# Fitting a nanobody to a Pseudomonas response regulator

How do you grip a patch that is partly oily, partly polar and dotted with both kinds of charge? That is the problem posed by this site on a response regulator from Pseudomonas. A threonine-rich strand lies beside a helix carrying alanine, leucine, arginine and glutamate, and an adjoining loop adds a phenylalanine. A binder has to cover the nonpolar surface without stranding polar groups away from water.

The target sequence: MTEHKVAILLIEDDIATQILVRDVLECSGYTCTTVGSAEAGMRLLEAFKPALILLDINLPGMDGVTAARQLKSAPQTRSIKLIGMSAHALINEISQIETADFDDFITKPFSYKALLQVVEAQLAKS

The starting nanobody: EVQLVESGGGVVQPGGSLRLSCVASRILDDPWYMAWYRQTPGNQRDWLATILSERVKQYADSVKGRFTVSRDNAKNTVYLQMNSLRPEDTALYYCRDIVRDYWGQGTLVTVSS

Predicted starting complex, target first:
């Protein structure tokens, strides 16, 4: 039997959050590749196609809202499910924006269960 | 700063094999995500294979089943094993450090009878 695990990309600059998310996802049978910036994520996506992207809204350099717009406009990446990760206060600000390029959101801080529920729900819609 | 040096290119007959190496000038920090590309004159570089870990690899359809990417972290080296080579595999082959957007100088592979 092949060991082909569903691949998830995490775009997140905070190392502690990278470790937490990777551990949760890998314990649940996914692979989780991490990059620390939207720019590095865009480069990786030219050479790697994950089933789903977790994208922190608050990134240094290119922010997550801008990154989401670019991902949804490009043919190579527009079909990949995109979950935003954001603090509660930022989610309220984002909900006032007319353009929504995210398929779902998760609020920081999040439980292991909440993270897995959102990820599994989006992968089921594929 | 990191420099990437490809080697292992050469002239082979169709059906032959080569193993390319890409050596980094120093120990790379995490993450260490590497890819191989190739380029023919007048064309853009074509993606061939990506290695994110020994468990996470992806290949372009044109090389799937013939090329295998691997790495040896102790030697700071990524390999591209190329089997069943065809004349259309003739190209300059590059490795890339994806996160840092760094490219090697390339190594030439010529497949001709």
């Amino acid at each position: 039997m092949t060991e082909h695990k569903v691949a998830i990309l995490l775009i997140e600059d905070d190392i502690a959050t990278q470790i937490l998310v990777r551990d949760v996802l890998e314990c649940s049978g996914y692979t989780c590749t991490t990059v620390g910036s939207a720019e590095a994520g865009m480069r990786l996506l030219e050479a790697f196609k994950p089933a789903l992207i977790l994208l922190d809204i608050n990134l240094p350099g290119m922010d997550g809202v801008t990154a989401a717009r670019q991902l949804k406009s490009a043919p190579q990446t527009r079909s990949i499910k995109l979950i935003g990760m954001s603090a509660h206060a930022l989610i309220n600000e984002i909900s006032q924006i007319e353009t929504a390029d995210f398929d779902d959101f998760i609020t920081k801080p999040f439980s292991y269960k909440a993270l897995l529920q959102v990820v599994e729900a989006q992968l089921a819609k594929s | 700063e990191v420099q990437l040096v490809e080697s292992g290119g050469g002239v082979v007959q169709p059906g032959g094999s080569l193993r390319l190496s890409c050596v980094a000038s120093r120990i790379l920090d995490d993450p260490w995500y590497m890819a191989w590309y190739r380029q023919t004159p007048g064309n853009q570089r074509d993606w061939l294979a990506t290695i994110l870990s020994e468990r996470v690899k992806q290949y372009a359809d044109s090389v799937k089943g013939r090329f295998t990417v691997s790495r040896d972290n102790a030697k700071n080296t990524v390999y591209l094993q190329m089997n069943s080579l065809r004349p259309e595999d003739t190209a300059l082959y590059y490795c890339r450090d994806i996160v840092r957007d760094y490219w090697g100088q390339g190594t030439l592979v010529t497949v001709s009878s």

All structures and binding changes here are a computational model's predictions, not observations. Residues are numbered sequentially along each chain, not by an antibody scheme.

At the start, the binder's CDR1 loop meets the target strand through Y33, CDR2 gathers around target F48, and CDR3 lies against the helix at target R43 and L44. Each round edits the best design so far, called the reference, and is judged against it.

## Round 1: A35→L and R96→L

This pair of edits seems to hurt predicted binding badly. In the reference, binder A35 grazes target A47, while binder R96 forms a salt bridge with target E46 and sits near the like-charged R43. The variant cannot be placed reliably on the target, so there are no new contacts to show which leucine is at fault. Both are dropped.

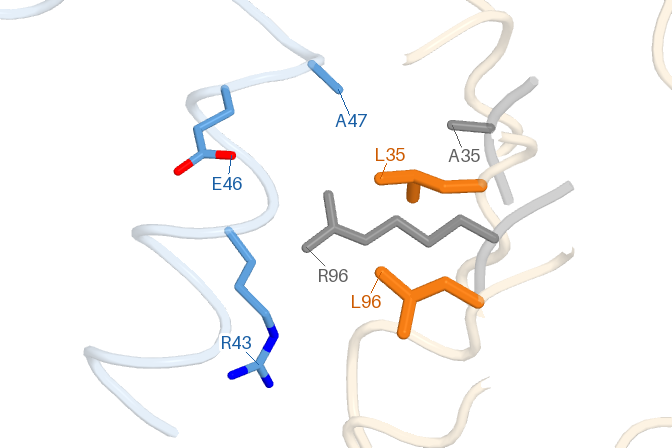
R96→L and A35→L near target R43, E46 and A47, with old side chains gray, new ones orange and target residues blue. In every panel, a dashed line is a polar contact in that particular model; only those that persist from model to model count as bonds in the text.

## Round 2: R96→E and I98→W

This CDR3 variant loses a great deal of predicted affinity. Binder I98 normally rests on target R43 and L44, and its backbone hydrogen-bonds to R43. Tryptophan may be too bulky there, and the new glutamate may repel target E46, but without a dependable modelled complex these remain guesses. The reference stands.

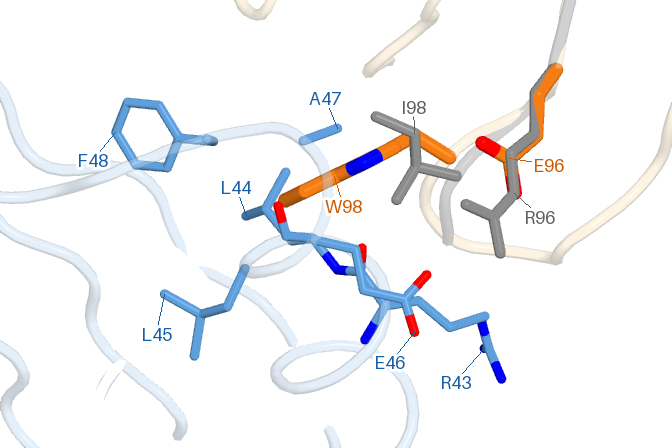
I98→W and R96→E, laid onto the reference pose, beside target R43, L44, E46 and A47.

## Round 3: T50→V and I98→L

In a word, the prediction is worse, and by a lot. In CDR2, binder T50 hydrogen-bonds to the backbone of target A47. Valine has a similar shape but lacks the hydroxyl, while leucine at 98 moves a branch point next to the helix. Either could explain why no convincing docking emerges, and neither is kept.

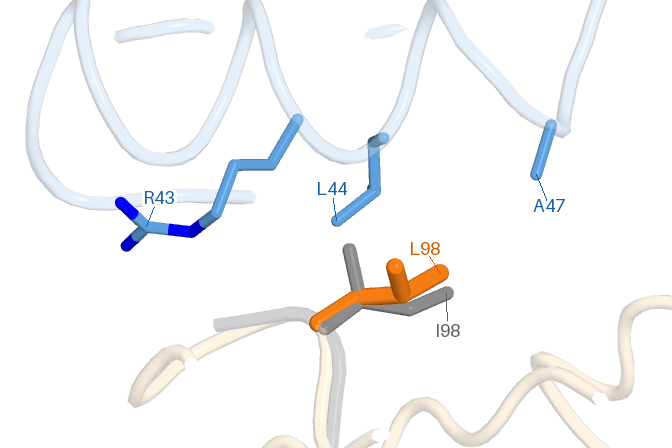
I98→L with target R43, L44 and A47.

## Round 4: Q58→W and I98→Y

This variant is modelled as a far weaker binder than the reference and is set aside. Binder Q58, in CDR2, leans on target F48 and hydrogen-bonds to the K49 backbone. Where the two new rings would sit is uncertain. Three losing variants now share a change at I98, which suggests that isoleucine suits the spot, though none tests it alone.

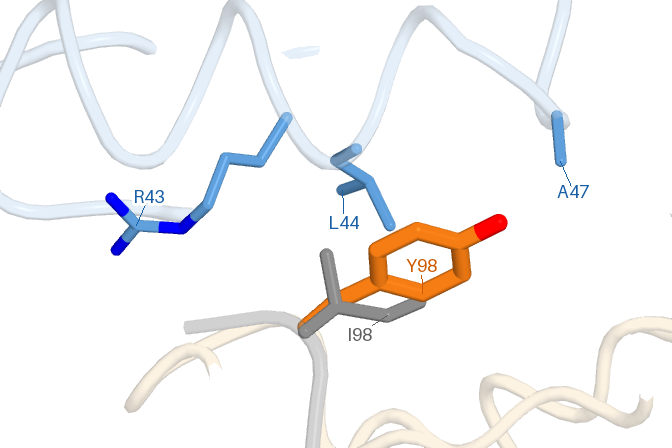
I98→Y with target R43, L44 and A47.

## Round 5: V99→I

V99→I in CDR3 is expected to raise affinity for the target. Valine offers just a backbone hydrogen bond to target R43. Isoleucine keeps that bond and, one carbon larger, also reaches target A40.

Nearby, binder I98 gains contact with target A47 but gives up its own bond to R43, and binder Y33 slips off target V35. Fuller nonpolar coverage of the helix probably outweighs those losses. This variant becomes the reference.

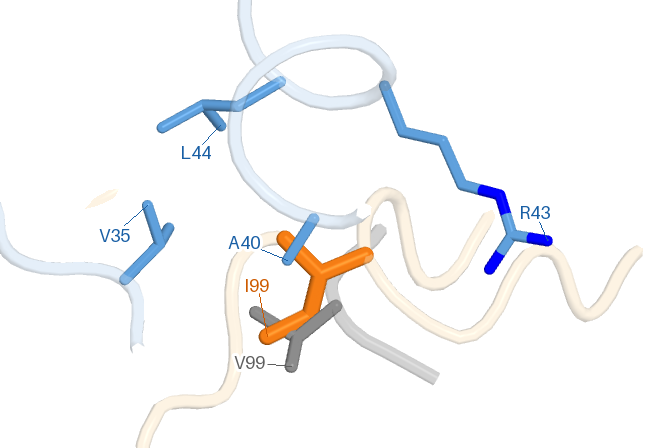
V99→I among target V35, A40, R43 and L44.

## Round 6: P31→L and R55→G

Bearing these edits, the binder is predicted to bind much less strongly. Leucine at 31 in CDR1 only brushes target T34, as proline does. In CDR2, glycine removes R55's salt bridge to target E26, along with its unfavorable closeness to target K5. Binder E54 picks up target T33, but binder V56 loses target F48. The missing bridge or a floppier loop could be responsible, although the leucine cannot be cleared. Neither edit stays.

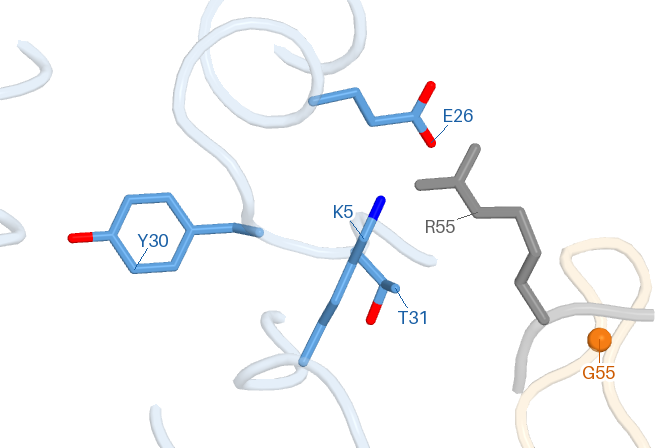
R55→G with target K5, E26, Y30 and T31.

## Round 7: Y33→M

This edit seems to matter little for predicted binding. The binder's tyrosine lies against target T33 and L44 and hydrogen-bonds to the T34 backbone. Methionine loses the bond, keeps both packing partners and adds target V35, apparently an even trade. With no clear gain, tyrosine stays.

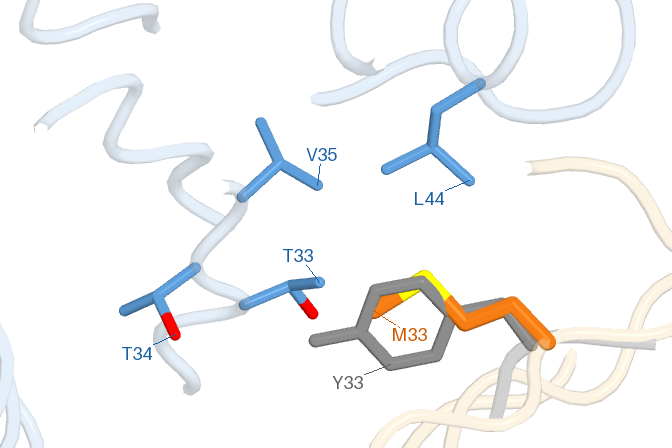
Y33→M against target T33, T34, V35 and L44.

## Round 8: L52→Y and K57→M

This CDR2 variant suffers a large loss of computed affinity. Binder L52 nestles among target T33, L44 and F48, whereas binder K57 has no lasting partner. A tyrosine may overfill the leucine's space, but the variant has no trustworthy bound structure to confirm that. Both edits are discarded.

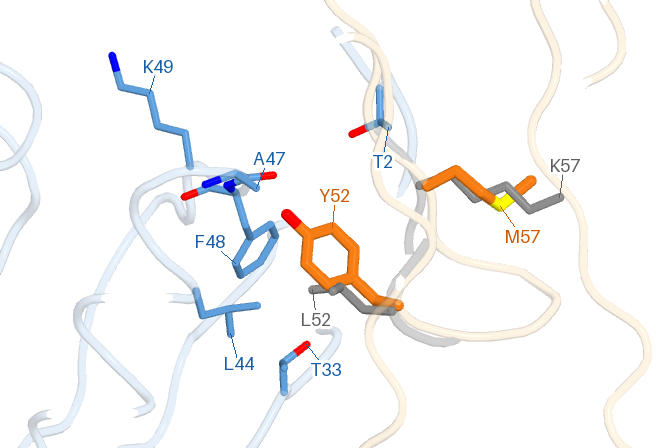
L52→Y and K57→M, laid onto the reference pose, with target T33, L44, F48 and K49.

## Round 9: I99→L

The one-word forecast for this edit is worse. Leucine still touches target A40 and keeps the backbone bond to R43, but neighboring binder I98 loses target A47. Since the two side chains are isomers, shape is the likely cause: isoleucine's branching may help seat the loop on the helix. I99 remains.

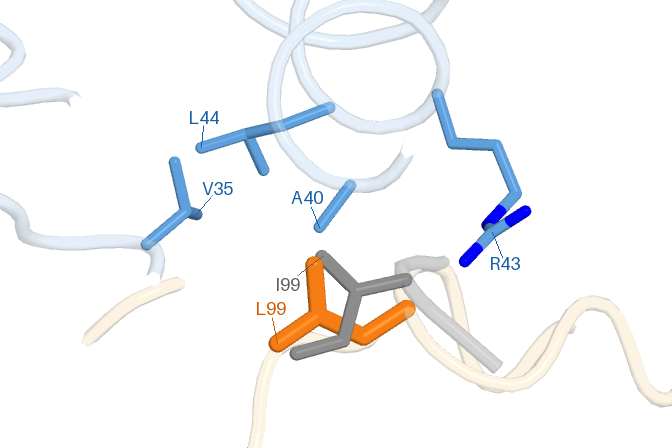
I99→L among target V35, A40, R43 and L44.

## Round 10: S53→N and R96→T

This variant is predicted to be a stronger binder than the reference. The contacts do not explain why. Binder position 53 in CDR2 has no stable partner before or after, and threonine at 96 surrenders the salt bridge to target E46 without replacing it. That bridge is evidently dispensable here. Both edits carry forward, with no way to divide the credit.

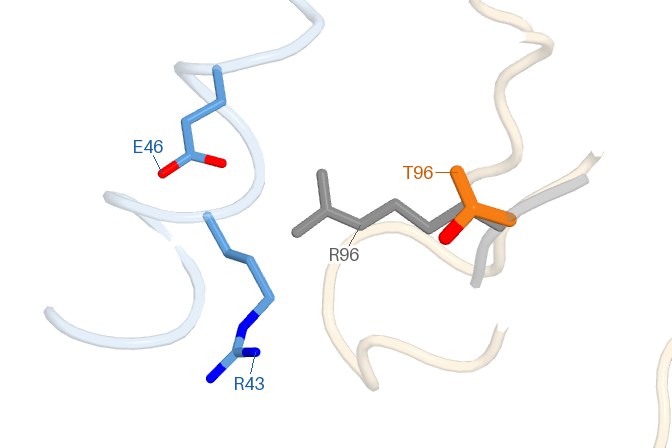
R96→T with target R43 and E46.

## Round 11: T50→H and D101→G

These edits are expected to lower affinity sharply. Histidine may be too large to reproduce T50's bond to the target A47 backbone. Glycine removes a CDR3 side chain that, in this reference, both rests against target R43 and pairs with its charge. The model finds no reliable placement for the variant, and the reference is unchanged.

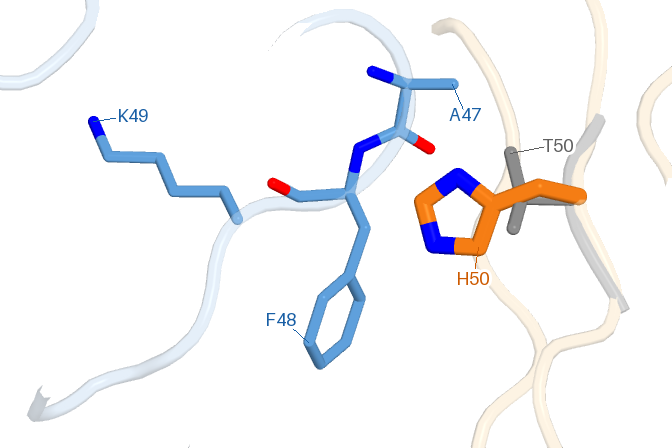
T50→H, laid onto the reference pose, near target A47, F48 and K49.

## Round 12: P31→Q and L52→I

With these edits, the binder is modelled to hold the target more strongly. Where proline only skims target T34, glutamine hydrogen-bonds to its side chain and backbone, and to target Q18. Isoleucine at 52 keeps leucine's contacts with target T33 and F48, and binder framework residue W47 gains a bond to the target A47 backbone. The glutamine's bonds are a tempting explanation, but neither edit is tested alone. Both join the reference.

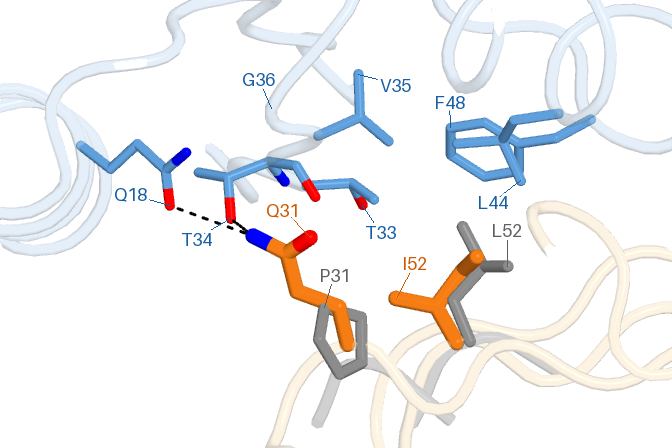
L52→I and P31→Q with target Q18, T33, T34, L44 and F48.

## Round 13: Q31→Y and Y33→S

These CDR1 edits seem to hurt predicted binding. Tyrosine at 31 forfeits the glutamine's hydrogen bonds and merely grazes target R22. Serine at 33 loses target T33 and T34 and hardly reaches L44. Binder W47 also loses its backbone bond, and binder D101 its packing against target R43. A looser hold on the strand probably contributes, and both edits are dropped.

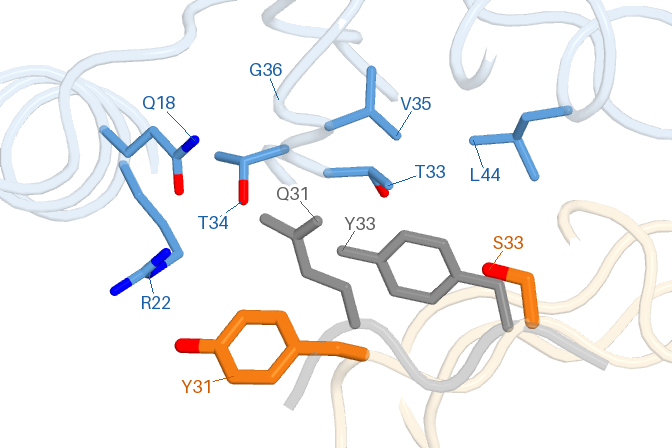
Q31→Y and Y33→S with target Q18, R22, T33, T34 and L44.

## Round 14: Y33→G and D101→E

This variant loses much of its computed affinity. Glycine makes none of the tyrosine's contacts. The longer glutamate still lies on target R43 but approaches the like-charged E46. Binder T50, I52 and I99 gain some packing on the helix, while the bonds from Q31 to target Q18 and from W47 to target A47 disappear. A gap at 33 and repulsion at 101 are both plausible costs. The reference holds.

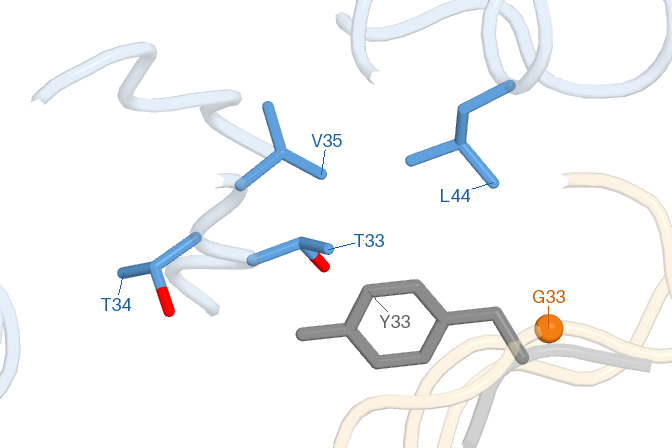
Y33→G with target T33, T34, V35 and L44.

## Round 15: A35→G

A35→G in CDR1 is expected to leave affinity roughly intact. The binder loses a glancing touch on target A47, and its Q58 gains contact with target K49. The alanine's methyl group appears to contribute little, but removing it brings no clear benefit, so it stays.

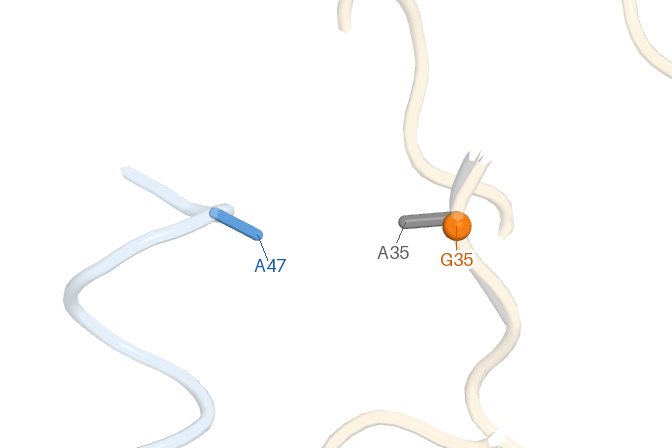
A35→G beside target A47.

## Round 16: Y33→H and V56→Y

In brief, the prediction is far worse. Histidine keeps contact with target L44 and hydrogen-bonds to T33, but loses the packing on T33 and the bond to the T34 backbone. Binder Q31 also lets go of target Q18.

Tyrosine at 56 retains target T31 and F48 and spreads onto H4, V6 and A7, while binder R55 and K57 engage target H4 and E3. These additions near the target's N-terminus may not repay the disturbance around CDR1, though either edit could be the problem. Neither is kept.

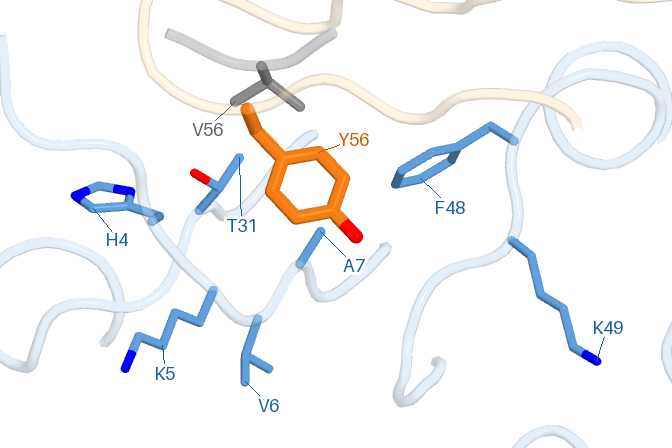
V56→Y with target H4, V6, A7, T31 and F48.

## What this target wants from a binder

The best design is the one from round 12, carrying P31→Q, L52→I, S53→N, R96→T and V99→I. It is predicted to bind far better than the starting nanobody, and its interface is modelled with confidence.

Its sequence: EVQLVESGGGVVQPGGSLRLSCVASRILDDQWYMAWYRQTPGNQRDWLATIINERVKQYADSVKGRFTVSRDNAKNTVYLQMNSLRPEDTALYYCTDIIRDYWGQGTLVTVSS

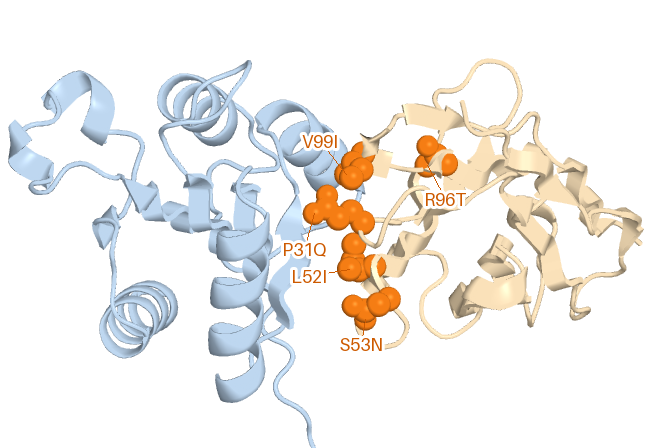
The whole final complex, with the target pale blue, the binder pale orange and side chains that differ from the start as orange spheres.

Along the target helix, the predictions favor branched nonpolar side chains: isoleucines at binder 98 and 99 cover target A40, L44 and A47, with binder D101 resting on R43. The evidence is cleanest at 99, where isoleucine beats both valine and leucine. Around target F48, they favor compact packing from binder I52 and V56, joined by Q58.

At the strand, they favor a hydrogen-bonding glutamine at binder 31 and a large, mostly nonpolar side chain at 33, either tyrosine or methionine. Binder W47, T50 and Q58 add hydrogen bonds to the target backbone at A47 and K49. The final interface relies on no salt bridge.

The cautions are less certain, because they come from paired edits. The predictions favor keeping T50, R55 and I98, and avoiding tiny residues or histidine at 33, aromatic rings at 52, 56, 58 and 98, and new negative charge near target E46. Overall, they reward a close fit and well-placed hydrogen bonds over added bulk.